# Mutating a minibinder against a Flavobacterium DUF3592 protein

The binder covers a patch of β-strands and neighbouring loops on a DUF3592 domain-containing protein from Flavobacterium. The surface is chemically mixed, with isoleucines and aromatic rings lying among lysines, threonines and amide side chains.

Target sequence: MTGVLYLMGLKSWNNRLKEIAFIKQDFGITKGIVTKKKTYKGHSVSLQYFVEGIFYEGKDGFDKKYQNDFEEGDSITIKYSRIKPELIINQFNTNY

Starting binder, 63 residues: MSDRERLEEIFRRMGDEPVYLAFVRGEPVSEDELVLPVAHYGNMSERRARRLVERYIRRRAAA

In silico complex, binder last:
């Protein structure tokens, strides 16, 4: 069981790295509204944003050193893929 | 670190962003177009990024 969880974690991280590389190929920068912030047993943020008038929702992590820099309801910046705008990385996720 | 040094680090992180290249070439770029990239690469609020951008432009114009 422990080995399976470790391997599943590696696959999830590798998939995220591919998404980040994809975003970096062709991106824009915009603002998203924080709808949920989780700091207990993880560091994740849920965001709502618009790209060219189309509504999107997305989730991302963030570096714990910024956990007190934003709250639910705040507007924060994101890089979004112009090819696949549901793929995002927010300004407080600096672990790449 | 000073505001100037902070912005220079942020610009370095931007690299070849089109808005930054237009700005350093002296092309017309609104302050609003710089604010979100500065906030993003600087890991800071839009409000703080706006203050840094405004201060930098004023100092550049005075020199």

The binder meets this patch mainly through its third helix and the following loop. All structures and changes in binding described here are computed predictions, and none has been confirmed by measurement. Each mutant is made from, and compared with, the best design so far, called the reference. Mutations are always in the binder.

## Leu36Val

Leu36, in helix 3, rests against target Thr30 and Lys31. With valine in its place, the predicted effect is strongly negative, and the complex cannot be modelled with confidence. Valine is shorter and branches next to the backbone, so it may both lose reach and weaken the helix.

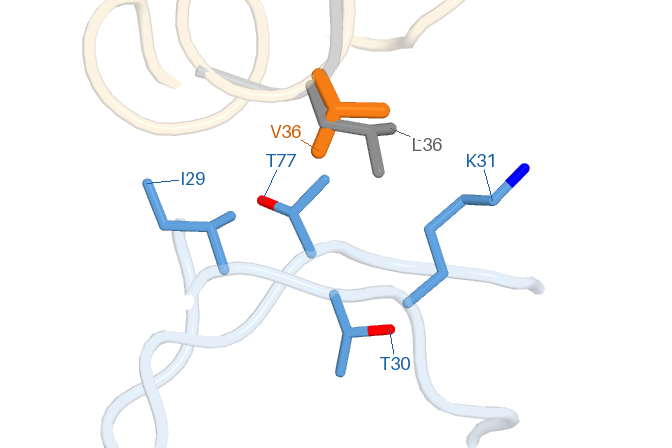
Leu36Val beside target Ile29, Thr30, Lys31 and Thr77, with the old side chain gray, the new one orange and target residues blue. In every panel, a dashed line is a polar contact in that particular model; the text counts only contacts that most of the models share.

## Tyr41Ile

Tyr41, also in helix 3, lies against target Lys79 and hydrogen-bonds to it. Isoleucine is predicted to impair binding severely. No reliable placement emerges, plausibly because isoleucine offers neither a flat ring for the lysine's carbon chain nor a hydroxyl for the bond.

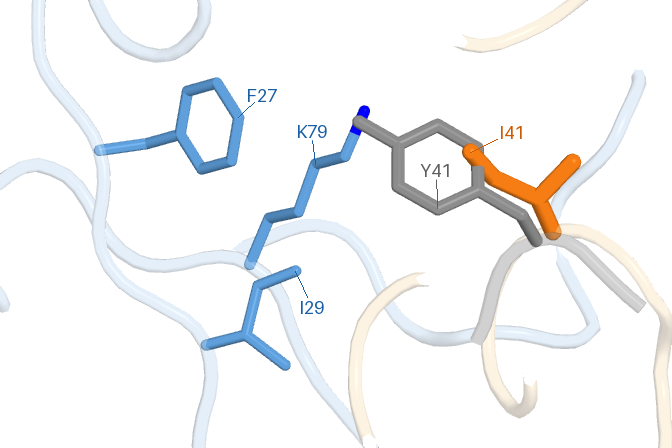
Tyr41Ile with target Phe27, Ile29 and Lys79.

## Tyr41Phe

Phenylalanine keeps the ring that meets target Lys79 and removes only the hydroxyl. The mutant underperforms in silico, and its position on the target is uncertain. The loss is smaller than with isoleucine, suggesting that ring and hydroxyl both contribute.

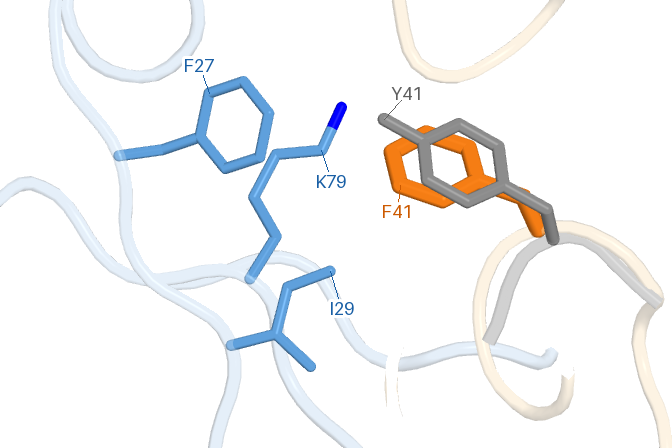
Tyr41Phe near target Phe27, Ile29 and Lys79.

## Leu36Phe

An aromatic ring replaces the leucine touching target Thr30 and Lys31. Predicted binding is greatly impaired, with no dependable model of the complex. Since valine and phenylalanine are both hydrophobic, this site probably selects for shape as well.

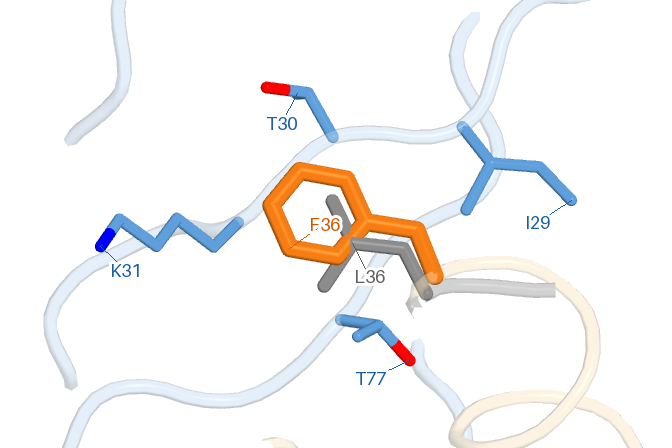
Leu36Phe with target Ile29, Thr30, Lys31 and Thr77.

## Glu46Leu

Glu46, in helix 4, forms a salt bridge with target Lys31. The leucine mutant underperforms by a wide margin in silico and finds no convincing binding mode. Putting a nonpolar group in place of the lysine's charged partner may be the cause.

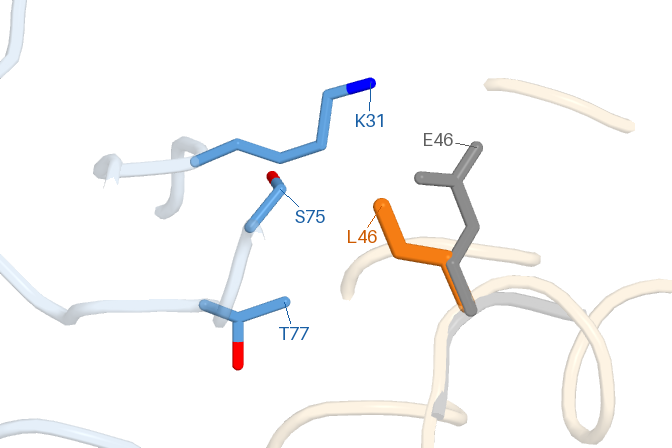
Glu46Leu overlaid on the reference pose, with target Lys31, Ser75 and Thr77.

## Glu17Trp

Glu17 sits in a binder loop, against target Phe27. For tryptophan, the predicted effect is negative. The new ring keeps Phe27 and also reaches target Ile29, so the contacts alone do not explain the decline.

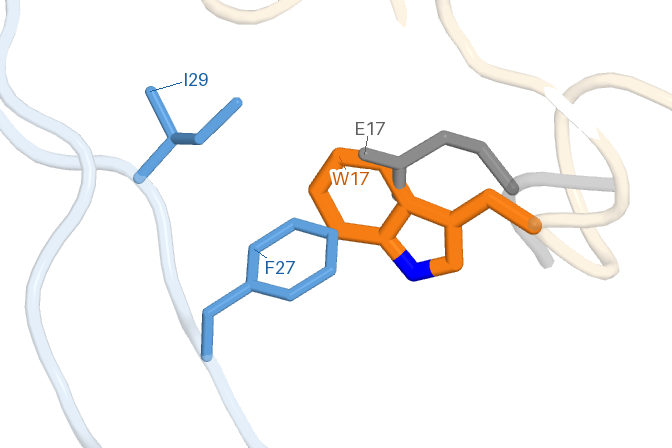
Glu17Trp beside target Phe27 and Ile29.

## His40Gln

His40 projects from helix 3 among target Ile29, Thr77, Ile78, Lys79, Asn90 and Gln91, and hydrogen-bonds to Thr77. Glutamine is predicted to impair binding sharply, leaving the binder's placement unresolved. Glutamine can still form hydrogen bonds, so the missing feature is probably the rigid, flat ring.

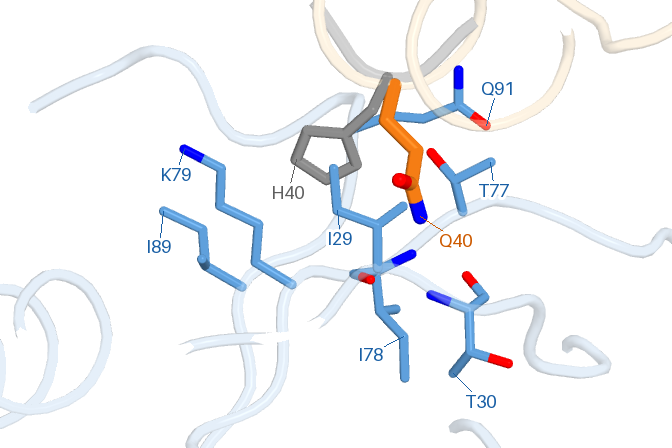
His40Gln overlaid on the reference pose, with target Ile29, Thr77, Ile78, Lys79, Ile89 and Gln91.

## Met44Phe

Met44, in the loop after helix 3, hydrogen-bonds through its backbone to target Gln91. Phenylalanine leaves predicted binding about the same and is not kept. The bond persists, as expected of an interaction that does not use the side chain.

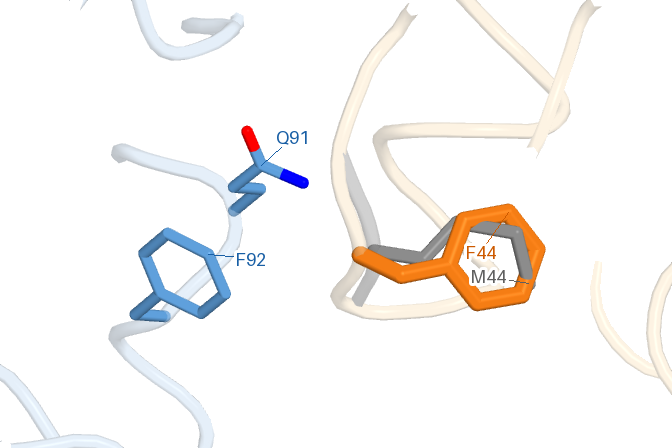
Met44Phe near target Gln91 and Phe92.

## Glu46Tyr

Tyrosine replaces the glutamate paired with target Lys31. The predicted effect is strongly negative, and no trustworthy arrangement is found. Like leucine, tyrosine removes the charge while adding a large, mostly nonpolar group, a combination that may suit this spot poorly.

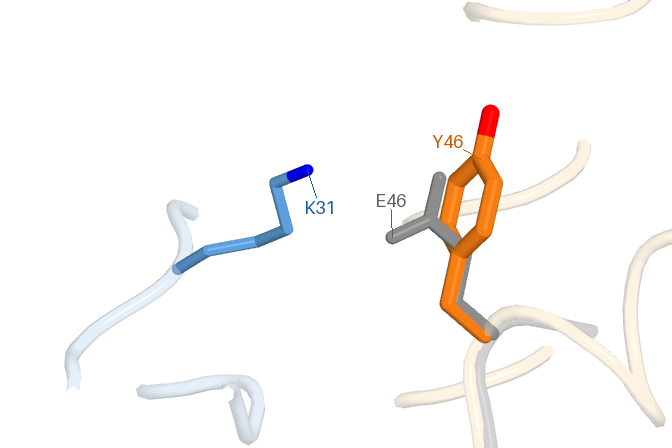
Glu46Tyr overlaid on the reference pose, beside target Lys31.

## Ala39Gly

Ala39, in helix 3, makes a backbone hydrogen bond to target Gln91. With its methyl group removed, the design underperforms heavily in silico and cannot be placed reliably. Glycine could make the same bond, but its flexibility probably loosens the helix that positions it.

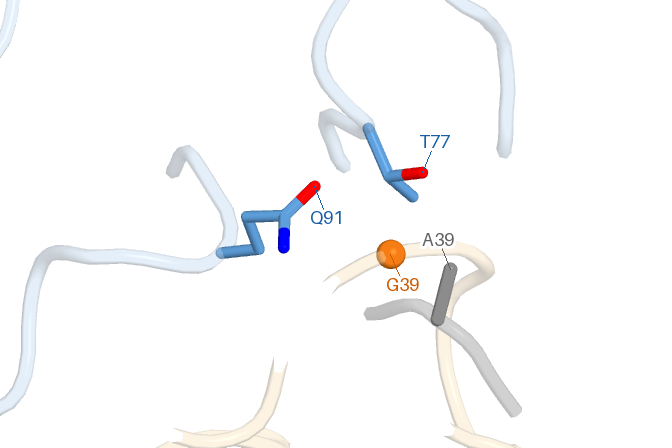
Ala39Gly with target Thr77 and Gln91.

## Pro37Ser

Pro37, in helix 3, sits against target Ile29. Serine is predicted to improve binding, and this mutant becomes the reference. Ser37 only grazes Ile29, so closer packing is not the explanation. Removing proline's backbone constraint may let the helix settle more favorably.

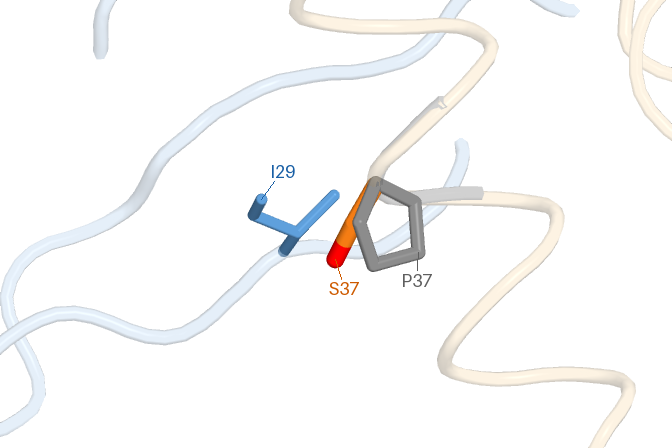
Pro37Ser beside target Ile29.

## Asp16Glu

Asp16 is a loop residue with no lasting contact with the target. Lengthening it to glutamate is roughly neutral in silico, and the mutation is not carried forward. Glu16 keeps the charge and likewise stays off the target, consistent with the lack of effect.

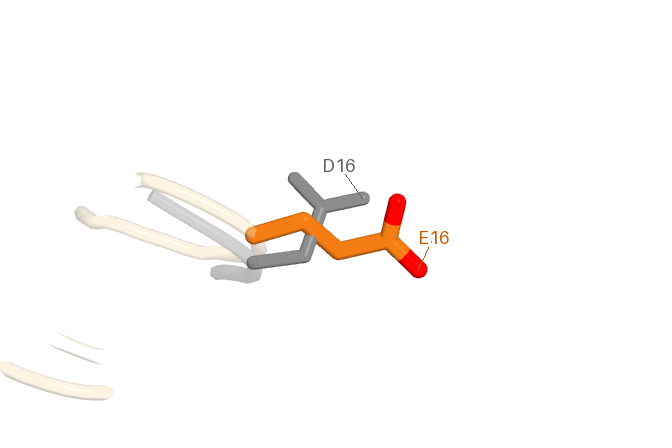
Asp16Glu, with no target residue close enough to be drawn.

## Met14Arg

Met14, in helix 1, has no steady partner on the target. The arginine mutant underperforms the reference in silico. Arg14 brushes target Tyr96, and binder Tyr41 gains contact with target Ile29, neither of which accounts for the loss. Methionine may instead help the binder's own fold.

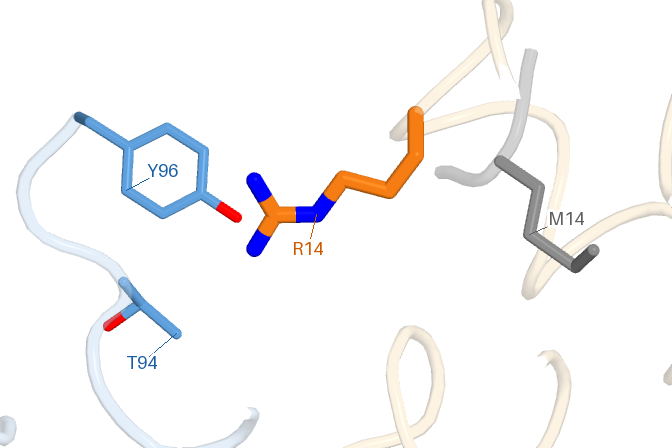
Met14Arg near target Thr94 and Tyr96, with the reference binder overlaid on the mutant's pose.

## Leu36Met

Unbranched methionine replaces the leucine lying on target Thr30 and Lys31. The predicted effect is negative. Met36 keeps Thr30 but trades Lys31 for target Ile29. Its flexibility may explain why it costs less than valine or phenylalanine, although those were tested before Ser37 was present.

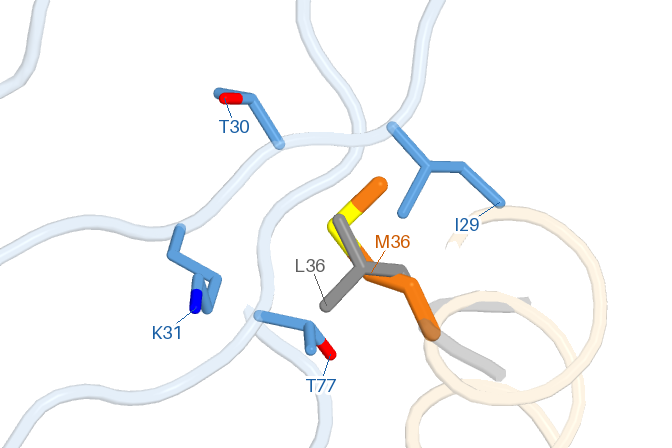
Leu36Met with target Ile29, Thr30, Lys31 and Thr77.

## Glu17Phe

Phenylalanine takes the place of the loop glutamate next to target Phe27. It is predicted to impair binding greatly. Like tryptophan, it touches target Phe27 and Ile29, which suggests that glutamate's charge or affinity for water matters more here than extra hydrophobic contact.

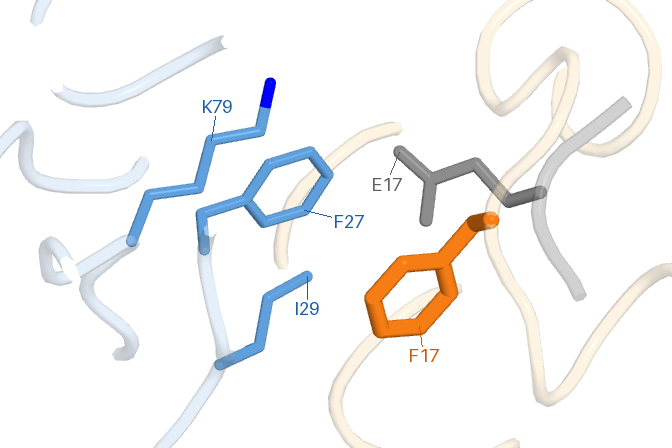
Glu17Phe near target Phe27, Ile29 and Lys79.

## Glu46Thr

Small, polar threonine replaces the glutamate that bridges to target Lys31. Predicted binding is essentially unchanged, and the reference keeps Glu46. Thr46 still touches Lys31, without a salt bridge. The losses with leucine and tyrosine may therefore reflect nonpolar bulk more than missing charge, though Ser37 could also make this reference more tolerant.

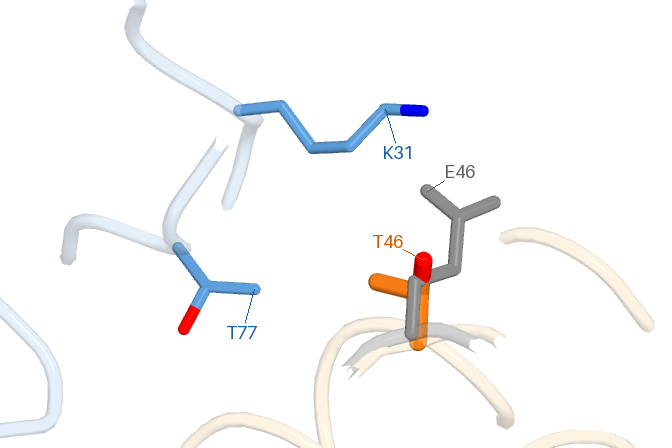
Glu46Thr beside target Lys31 and Thr77.

## His40Phe

His40 hydrogen-bonds to target Thr77 and also touches Ile29, Ile78, Lys79, Asn90 and Gln91. Phenylalanine puts a larger, nonpolar ring in this site. The predicted effect is strongly positive, and the mutant, which retains Ser37, becomes the reference.

Phe40 gives up the hydrogen bond and Ile29, keeps the other packing contacts, and reaches target Ile89 and Tyr96. Elsewhere in the binder, Glu17 gains a salt bridge to target Lys79, Leu36 meets target Ile29, and Tyr41 meets target Tyr96. The hydrophobic ring probably fills the site better and seats the surrounding residues more closely.

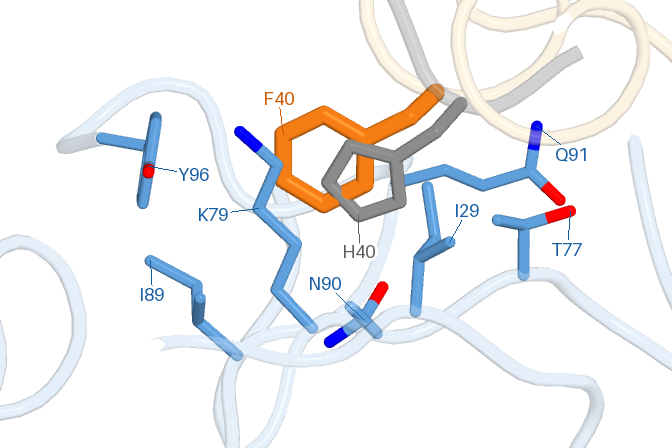
His40Phe among target Ile29, Thr77, Lys79, Ile89, Asn90, Gln91 and Tyr96.

## Phe40Val

Valine replaces the ring lodged among target Thr77 to Lys79, Ile89 to Gln91, and Tyr96. This mutant underperforms drastically in silico, with no well-defined complex. Hydrophobicity alone appears insufficient: together with glutamine, valine points to a need for an aromatic ring's size and flatness.

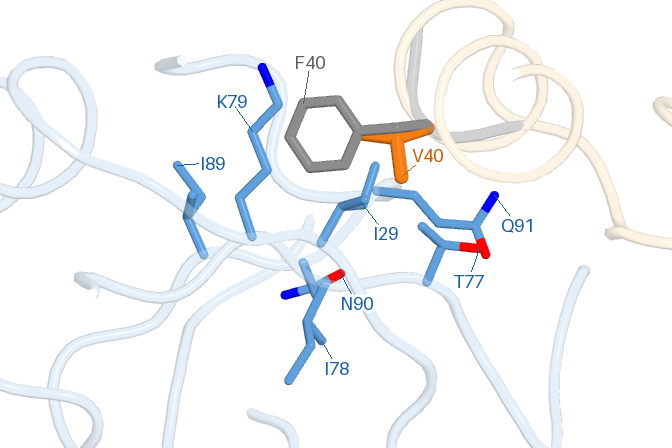
Phe40Val overlaid on the reference pose, with target Ile29, Thr77, Ile78, Lys79, Ile89, Asn90 and Gln91.

## Asn43Ile

Asn43, in the loop after helix 3, touches target Tyr66 and Phe92 and hydrogen-bonds to Tyr66 and the backbone of target Gln91. Isoleucine is predicted to impair binding severely and is not kept. It still touches both rings, but the hydrogen bonds disappear, and binder Tyr41 loses target Tyr96. The amide probably anchors this loop in a way that packing cannot.

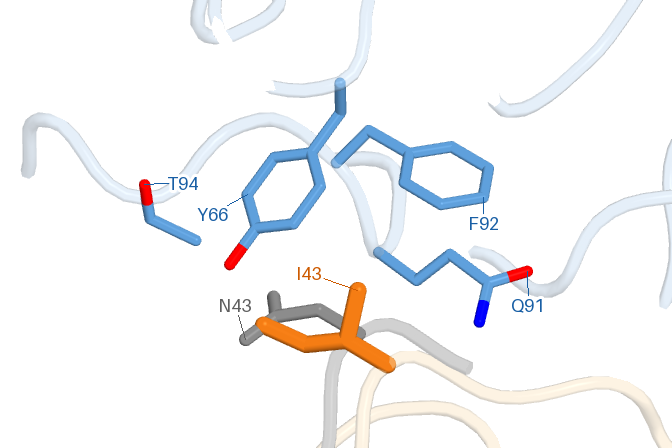
Asn43Ile with target Tyr66, Gln91, Phe92 and Thr94.

## Pro37Ser + His40Phe

The best design overall carries Pro37Ser + His40Phe. It far outperforms the starting binder in silico, and its interface is modelled with confidence.

Final sequence: MSDRERLEEIFRRMGDEPVYLAFVRGEPVSEDELVLSVAFYGNMSERRARRLVERYIRRRAAA

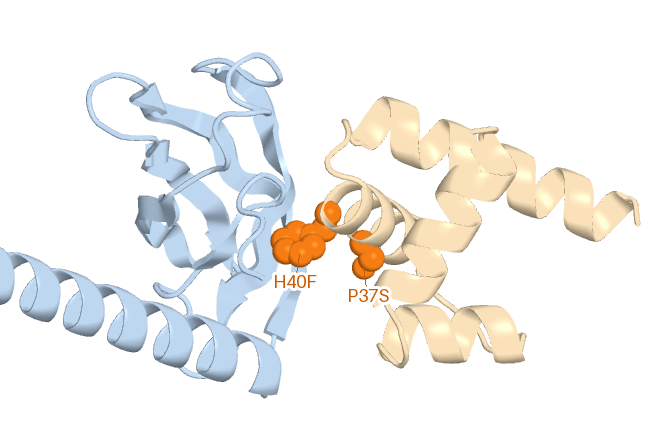
The final complex, with the target pale blue, the binder pale orange, and the Pro37Ser + His40Phe side chains as orange spheres.

## What this target wants from a binder

The predictions favor a helix that sets an aromatic ring among target Thr77 to Lys79, Ile89 to Gln91, and Tyr96. At binder position 40, phenylalanine does this best of the residues tried, even at the cost of a hydrogen bond. Beside it, they favor leucine at 36 against target Ile29 to Lys31, tyrosine at 41 with its hydroxyl bonded to target Lys79, serine over proline at 37, and alanine over glycine at 39.

Around this core, the models prefer polar side chains: asparagine at 43 for target Tyr66 and Gln91, glutamate at 17 near target Phe27 and Lys79, and glutamate or threonine at 46 beside target Lys31. Binder positions 39 and 44 hold target Gln91 through their backbones. Position 44 tolerates phenylalanine, and position 16, away from the interface, accepts either acidic residue.

The predictions argue against non-aromatic residues at 40, reshaping Leu36, removing the hydrogen-bonding groups at 41 or 43, arginine at 14, and large hydrophobic side chains at 17 or 46. Added hydrophobic contact improves predicted binding at the central site, but it is no substitute for the polar residues around it.